User: How does this 67-residue minibinder sit on its target, a GH16 domain-containing protein from Pseudonocardia?

Target: MPPTDLTAHLARLLATGVAALLGFVGPGATASPADVPVVRTAAERADSGGERVRRIPAPPRRPATSLRTERETRDLTRRAGSTGDLTRRTTRTGGPTRTAEGRTAATTLGWGTPNREDDFTGGLDGWGLYDGEGHGGNGRRSPDAFSTQGGVLIVTGSPDGTTGGMAWNPGQKYGRWEGRVRAPESDPSYHALLLLWPDAEDWPSGGEVDFMEMSDPDRQNTDMFLHYGSDNSQLHGSVEIDATQWHNWAVEWTPDHIAAFVDGEEWWRTEDTGTLPPGPMHLTIQLDWFPHGGDVRESRMEVDWVRQYDL

Starting design: MSDDDAEYFLLSARPVKSMKSGRWKLILTLEREDPDGNTEEFEVELDLPEEERRKLDLRNFPFKRRR

Predicted starting complex, target first:
């Protein structure tokens, strides 16, 4: 067997063997069985030191900083929105927005009328804006990061790590959420998120549902993470889509499942009820800073509207 | 990295949907450990036919890291 890159060759052979173990590989995808190394799972390795679910840094310290931020955000919104007279843009609801907004999960699956919505034409009074330390203690979350323009929420992440996050309290147990988002190409350190966070603030045991997480700087790959259990176990999936364009991101949470959608198409699902959040959850919009060193360019995410539905 | 005594561990798997093609793939995260205990994580990508995607139980392969 000629070596062209022994690590890469072993990786391909290993993947073939693992895929066959999982039942995903068809005929003709295998290399010689003699070349396939033995692959173990974390469970098979338990006596060699134990393997724990990946520790993702603690979610941002949201609740301690939200008391004063709505007044400051209203001031910034007026300054960013110019004269405080955006009536040409704030009267955008003259007809159904669904025909201009592309395909939604709500329409595709018949979710009915939202029980709460925000088209970002009336300020941010309904939101708890974070003001304090950033994700994992990195940078800062500031109401200054938010602005609205023409019915679009803009969250701006600065080169110094000042960015924003905000919570849509109160939550509900169960429900459906959908938001229309675009994110231009961004610095690799800036992640754009729509997520559900526990009303009880009891993370990690209370869970976390990241139904749109964009860590790819080109915004061509978007992740789903479902956090569960006191050890912060996680389930993971991804969708490849050009998220520099407007898309509708959604999550459905029932007693029996969580499913994630983009433009009305399901791209992730779990029916493992032991992984579902135990209590009410609320929508959060964030642009989080994960510094990697080096120069950081200004980045942003844009949100046209969000909607929440009963089951 | 020509160590034929290395051990391999499956750390996680995730399905990935392409909205352009409508196709699925499965990305596996593996860890190679040499006899000295040094480790290296790497990913491997497999085609994932829709029939097999529907059978996938992600609870068997949650997202995990050794450290």

Expert: The binder's first strand pairs backbone to backbone with target Arg40, Ser238 and Glu240. Binder Met19 nestles among target Val239, Ile241, Val262 and Glu265, while binder Phe63 lies against target Phe225, Gln234 and His236. All structures and shifts in binding here are computed, with no confirmation by measurement.

User: What does changing binder leucine 11 to tryptophan, asparagine 60 to glycine and lysine 64 to asparagine do to binding?

Expert: Nothing notable; predicted binding holds steady. On the first strand, Trp11 gains a contact with target Ala42. In the tail, Gly60 grazes target Thr41, Asn64 gives up target Val53, and Phe63 leaves target Phe225. Gains and losses may cancel, and the start remains the running best.

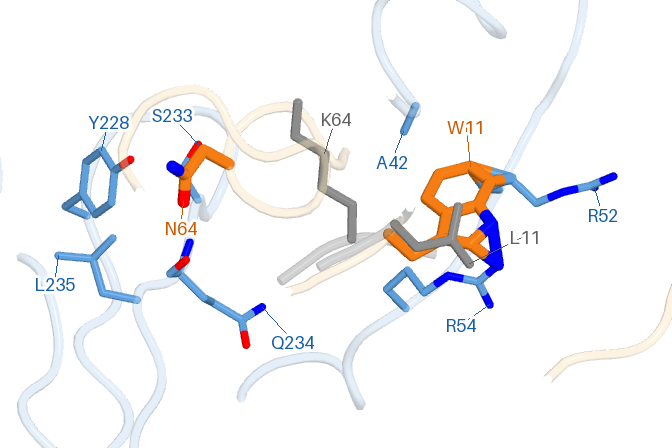
Lysine 64 to asparagine and leucine 11 to tryptophan, with old side chains gray, new ones orange and target residues, including Ala42 and Gln234, blue. Each close-up shows one of several predicted models, with close polar atoms joined by dashes; a bond that most other predictions lack is treated as absent in the text.

User: I only have budget for candidates that improve binding. Does leucine 10 to tyrosine, with methionine 19 to glutamate and arginine 65 to glutamine, qualify?

Expert: It doesn't; predicted binding falls sharply, and no reliable pose emerges. Binder Leu10 ordinarily pairs with target Arg40, while the tail's Arg65 makes little contact. Putting a charge in binder Met19's largely hydrophobic site, beside target Glu265, is a plausible cause, though not an isolated one.

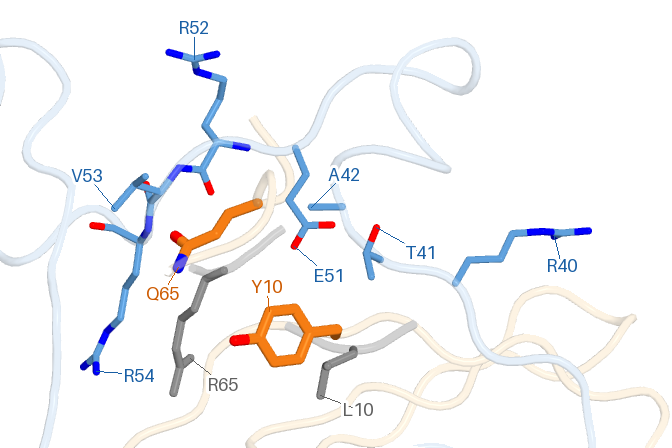
Arginine 65 to glutamine and leucine 10 to tyrosine, overlaid on the earlier pose by target Arg40 and Arg54.

User: Might methionine 19 to histidine, lysine 25 to histidine and glutamate 52 to isoleucine give poorer binding?

Expert: Yes, much poorer binding is expected, with no dependable placement. The changes threaten binder Met19's packing, the second-strand salt bridge from Lys25 to target Glu240, and helix residue Glu52's contact with target Phe24. Any could be responsible.

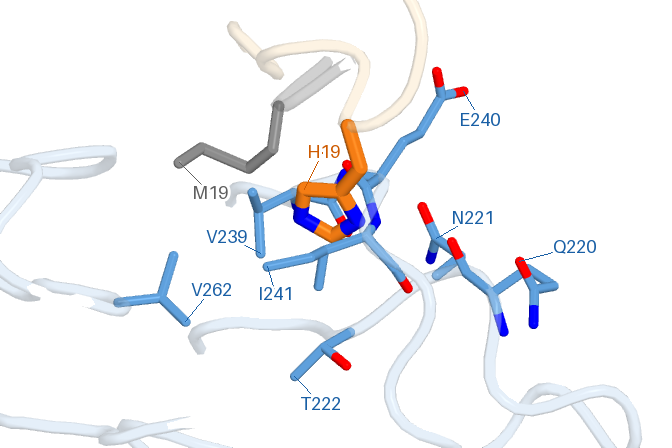
Methionine 19 to histidine, overlaid on the earlier pose by target Val239, Ile241 and Val262.

User: What do leucine 11 to tryptophan, phenylalanine 63 to lysine and lysine 64 to asparagine do?

Expert: Modelled binding stays about level. Binder Trp11 again reaches target Ala42, while both tail positions lose their hold, including the aromatic packing on target Phe225 and His236. Either that patch is dispensable here or the tryptophan compensates.

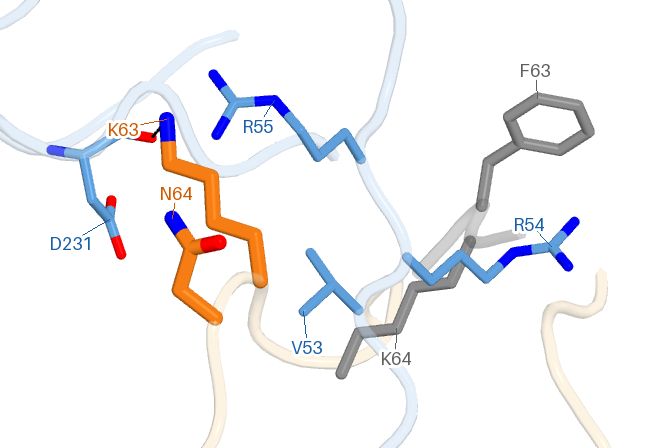
Phenylalanine 63 to lysine and lysine 64 to asparagine, with target Val53 and Asp231.

User: Does lysine 55 to leucine, with leucine 58 to arginine and arginine 59 to tryptophan, earn a place in my budget?

Expert: It does; predicted binding goes up. Of these helix positions, only 59 starts with firm contact, against target Asp272. Now the pose shifts, Leu55 and Trp59 meet target Leu6, and Arg58 forms a salt bridge with target Glu271. Binder Asp57 also gains packing on target Arg269 and a backbone hydrogen bond to target Glu271, despite the two acids' like charges. Hydrophobic cover and charge pairing may both help. This candidate becomes the running best.

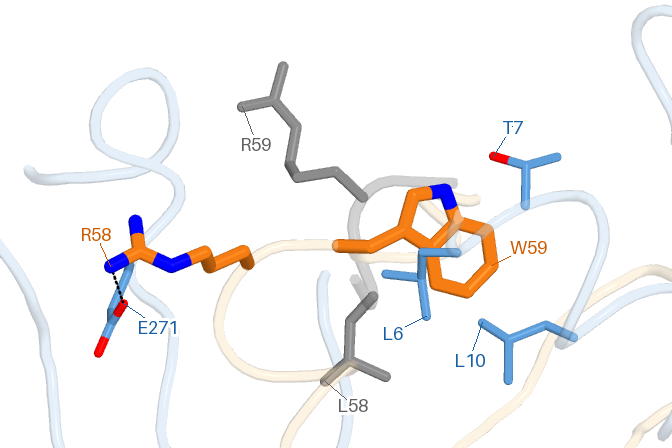
Arginine 59 to tryptophan and leucine 58 to arginine, with target Leu6 and Glu271.

User: Might adding phenylalanine 9 to tryptophan and leucine 28 to valine weaken binding?

Expert: No; predicted binding is similar. First-strand position 9 trades target Arg40 and Arg45 for Arg52, Arg54 and Arg55, and the shorter Val28, on the second strand, only brushes target Leu14. Backbone pairing with target Arg40 disappears, perhaps offset by the new packing. Neither change is kept.

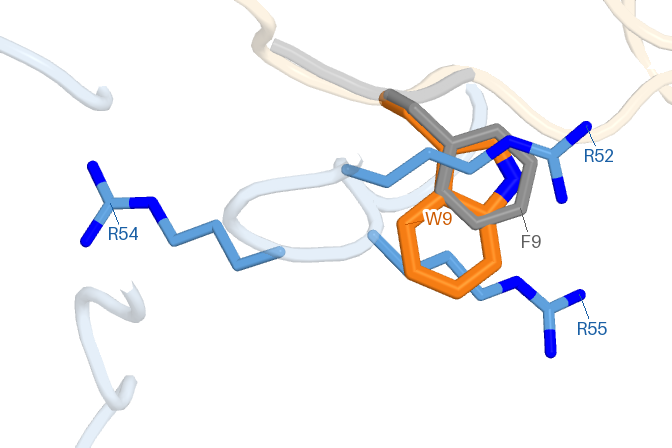
Phenylalanine 9 to tryptophan, with target Arg52, Arg54 and Arg55.

User: What happens with proline 15 to methionine, proline 62 to methionine and arginine 66 to isoleucine?

Expert: Predicted binding weakens greatly. First-strand position 15 loses its backbone bond to target Ser238. In the tail, Met62 finds no lasting partner and Ile66 lets go of target Arg54 and Ile56. Binder Asp57 also loses its packing and backbone bond. Removing two prolines may loosen a useful backbone shape.

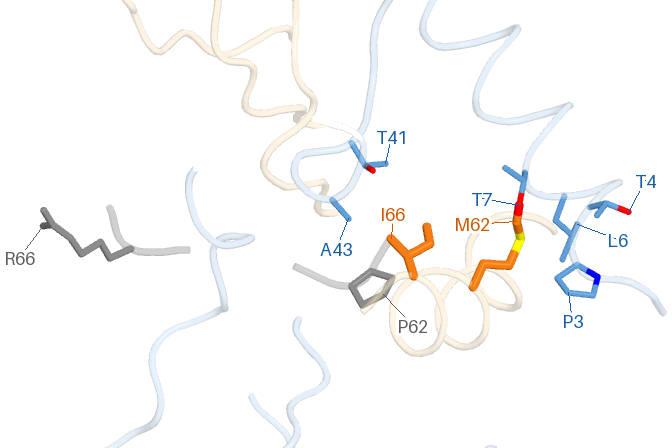
Arginine 66 to isoleucine and proline 62 to methionine, with target Pro3, Leu6 and Thr41.

User: Is lysine 17 to tyrosine, with tryptophan 24 to valine and arginine 66 to phenylalanine, worth funding?

Expert: It isn't; computed binding drops steeply, leaving no trustworthy pose. In the running best, strand residues Lys17 and Trp24 both rest on target Trp267, and the lysine also bonds to target Glu265 and Glu266. Tyrosine lacks the charge and valine the broad ring, which may explain it, although the tail's contact with target Arg54 is also at stake.

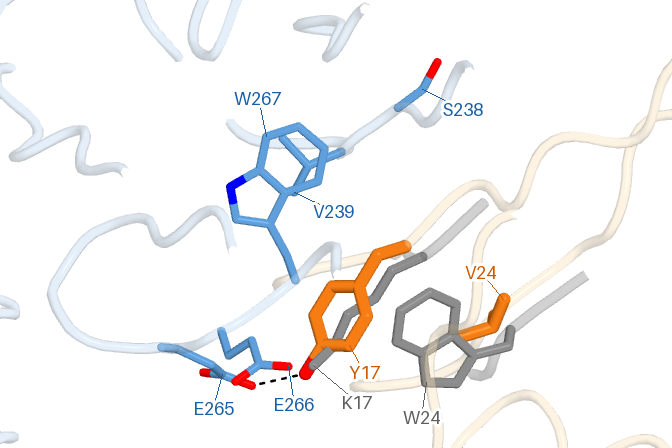
Lysine 17 to tyrosine and tryptophan 24 to valine, with target Glu265 and Trp267.

User: Should I expect poorer binding from arginine 14 to lysine, proline 15 to isoleucine and lysine 25 to phenylalanine?

Expert: Yes, far poorer binding is predicted. Binder positions 14 and 15 keep their bonds to target Ser238, but Phe25 cannot replace the salt bridge to target Glu240. Binder Lys17 and Phe63 also lose hydrogen bonds as the pose moves, so the damage may be spread out.

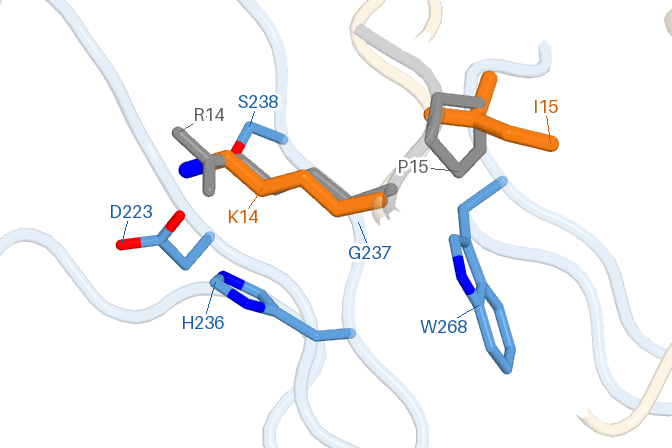
Arginine 14 to lysine and proline 15 to isoleucine, with target His236 and Ser238.

User: What do methionine 19 to glutamate, glutamate 41 to aspartate and lysine 64 to leucine do to binding?

Expert: They weaken it severely in the prediction, and the pose is uncertain. The running best has salt bridges from third-strand Glu41 to target Arg54 and from tail Lys64 to target Asp231. Shortening one and neutralizing the other could hurt, as could a charge in binder Met19's hydrophobic site.

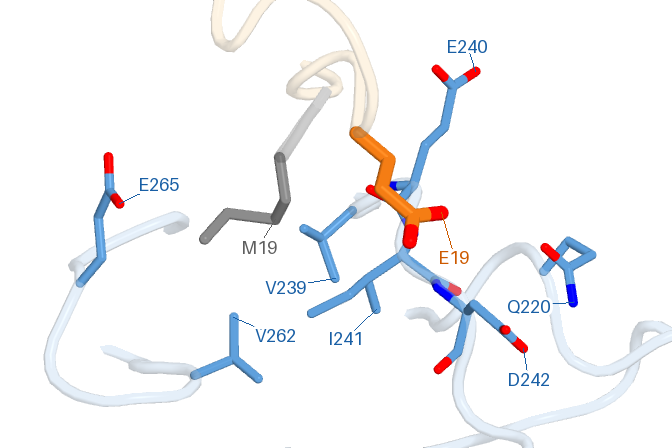
Methionine 19 to glutamate, overlaid on the earlier pose by target Ile241, Val262 and Glu265.

User: Does leucine 10 to tyrosine, with leucine 46 to tryptophan and leucine 48 to glutamine, qualify for my budget?

Expert: It doesn't; expected binding goes far down. Binder Tyr10 loses the backbone pairing with target Arg40, and third-strand Trp46 loses the leucine's fit against target Leu13 and Gly17. Loop position 48 has no stable contact either way. The larger rings may be too bulky.

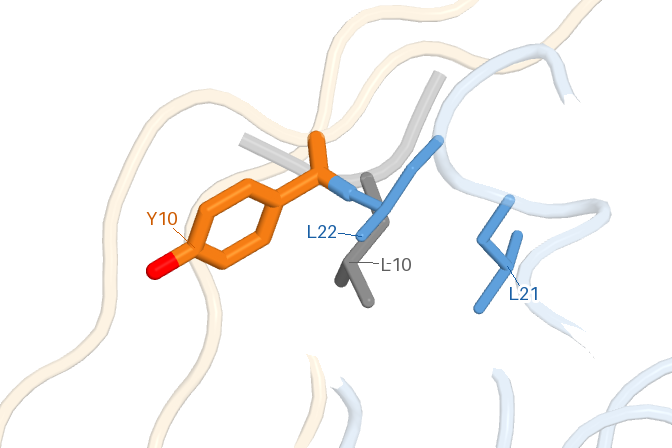
Leucine 10 to tyrosine, with target Leu21 and Leu22.

User: Might a candidate with proline 15 to threonine, glutamate 31 to glutamine and arginine 66 to tryptophan bind more poorly?

Expert: No; similar binding is expected. Binder Thr15 preserves the backbone bond to target Ser238, so proline seems not to be essential. Second-strand Gln31 swaps salt bridges with target Arg45 and Arg52 for a hydrogen bond to the former, and the tail's Trp66 settles on target Val53. The running best stands.

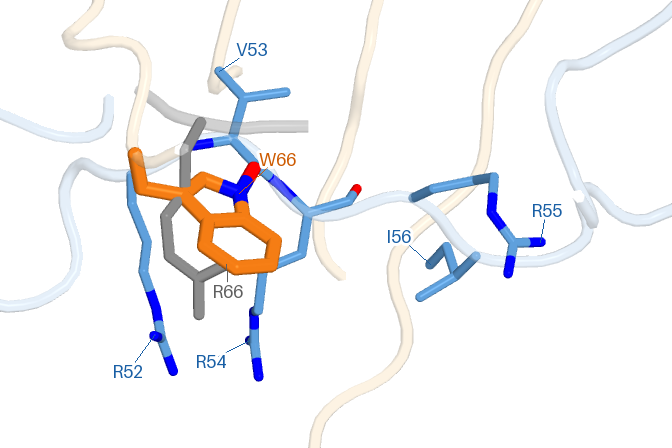
Arginine 66 to tryptophan, with target Val53, Arg54 and Ile56.

User: What is the effect of valine 16 to alanine, leucine 46 to aspartate and leucine 48 to glutamine?

Expert: Modelled binding is much weaker. First-strand Ala16 loses valine's packing on target Ser238 and Glu240, and binder Asp46 only skims target Leu13, a poor partner for a charge. Binder Gln48 picks up that leucine, apparently without making up the loss.

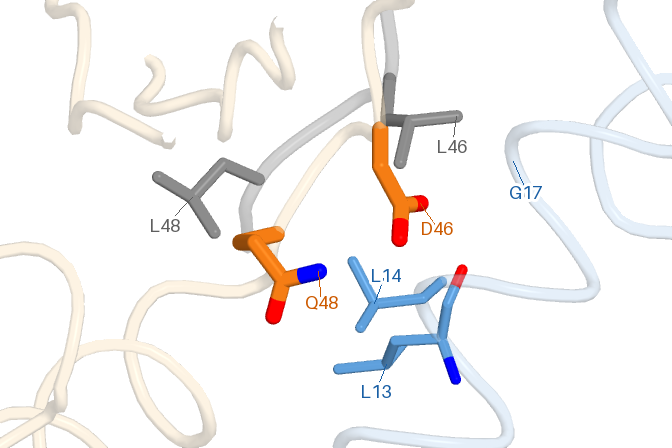
Leucine 46 to aspartate and leucine 48 to glutamine, with target Leu13, Leu14 and Gly17.

User: Would serine 18 to asparagine with asparagine 60 to glycine justify the expense?

Expert: It would; predicted binding rises. At the first strand's end, Asn18 hydrogen-bonds and packs with target Glu240, which serine hardly reaches. Loop residue Gly60 surrenders a hydrogen bond to target Thr270 and most contact with target Leu235, but the shifted pose brings binder Pro49 onto target Leu13, and binder Glu51 and Leu55 onto target His9. Asparagine's reach, glycine's flexibility or both may help. Both changes join the running best.

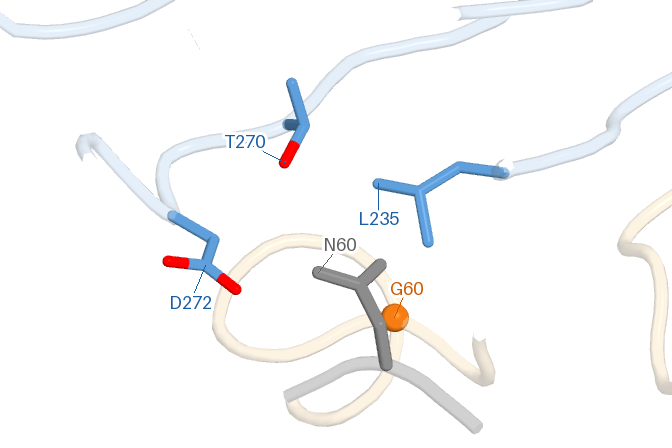
Asparagine 60 to glycine, with target Leu235, Thr270 and Asp272.

User: Could aspartate 5 to glycine and glutamate 43 to aspartate make binding poorer?

Expert: No; computed binding is about the same. Neither binder position, in the opening loop or the third strand, holds the target before or after, which probably explains the tolerance. Neither change carries forward.

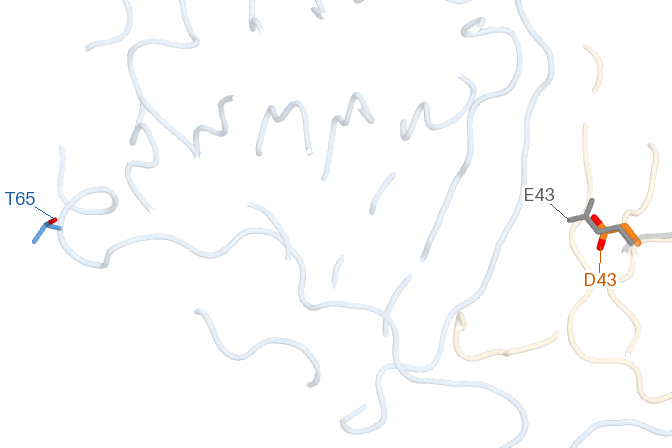
Glutamate 43 to aspartate, with target Thr65.

User: What do alanine 13 to serine, leucine 26 to glutamate and phenylalanine 61 to leucine do?

Expert: They greatly weaken predicted binding, and the binder sits differently. Strand residues Ala13 and Leu26 start in light contact with target Leu10, while loop residue Phe61 presses on target Leu10 and Thr41. No replacement keeps its contacts. Added polarity and a lost ring may disrupt this hydrophobic face or the binder's own fold.

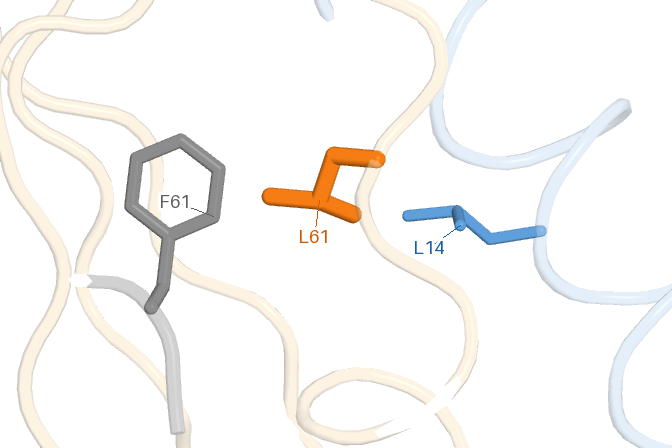
Phenylalanine 61 to leucine, with target Leu14.

User: Does proline 15 to leucine, with glutamate 40 to valine and glutamate 52 to methionine, qualify?

Expert: It doesn't; predicted binding falls a long way. Binder Leu15 retains the backbone bond to target Ser238, and third-strand position 40 stays out of contact. In the helix, Met52 loses glutamate's hydrogen bond to target His9, while binder Leu46 and Pro49 come away from target Leu13. A looser grip on that target helix may be the cause.

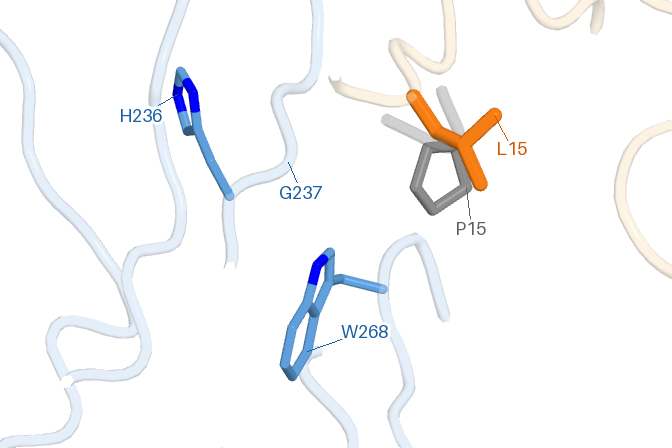
Proline 15 to leucine, with target His236, Gly237 and Trp268.

User: Which design is best overall?

Expert: It combines serine 18 to asparagine, lysine 55 to leucine, leucine 58 to arginine, arginine 59 to tryptophan and asparagine 60 to glycine, and is predicted to bind far better than the start.

Its sequence is: MSDDDAEYFLLSARPVKNMKSGRWKLILTLEREDPDGNTEEFEVELDLPEEERRLLDRWGFPFKRRR

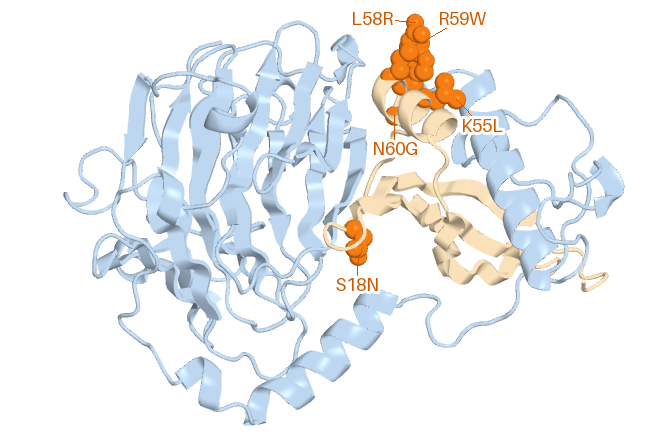
The whole final complex, with the target pale blue, the binder pale orange and side chains that differ from the start as orange spheres.

User: What does this target want from a binder?

Expert: The predictions favor a strand paired with target Arg40, Ser238 and Glu240, supported by the binder's hydrophobic Val16 and Met19, aromatic Trp24, and positive Lys17 and Lys25 facing target glutamates. A polar side chain at binder position 18 that reaches target Glu240 also appears useful.

They also favor covering the target's first helix, from Leu6 to Leu14, with hydrophobic binder residues such as Leu46, Leu55 and Phe61, while binder Trp59 meets target Pro3 and binder Glu52 hydrogen-bonds to target His9.

Because the changes come in groups, individual roles remain inferences. Still, the predictions argue against charged or polar replacements at binder positions 19, 26 and 46, bulky rings at 10, 17, 25 and 46, and large hydrophobic side chains at 15.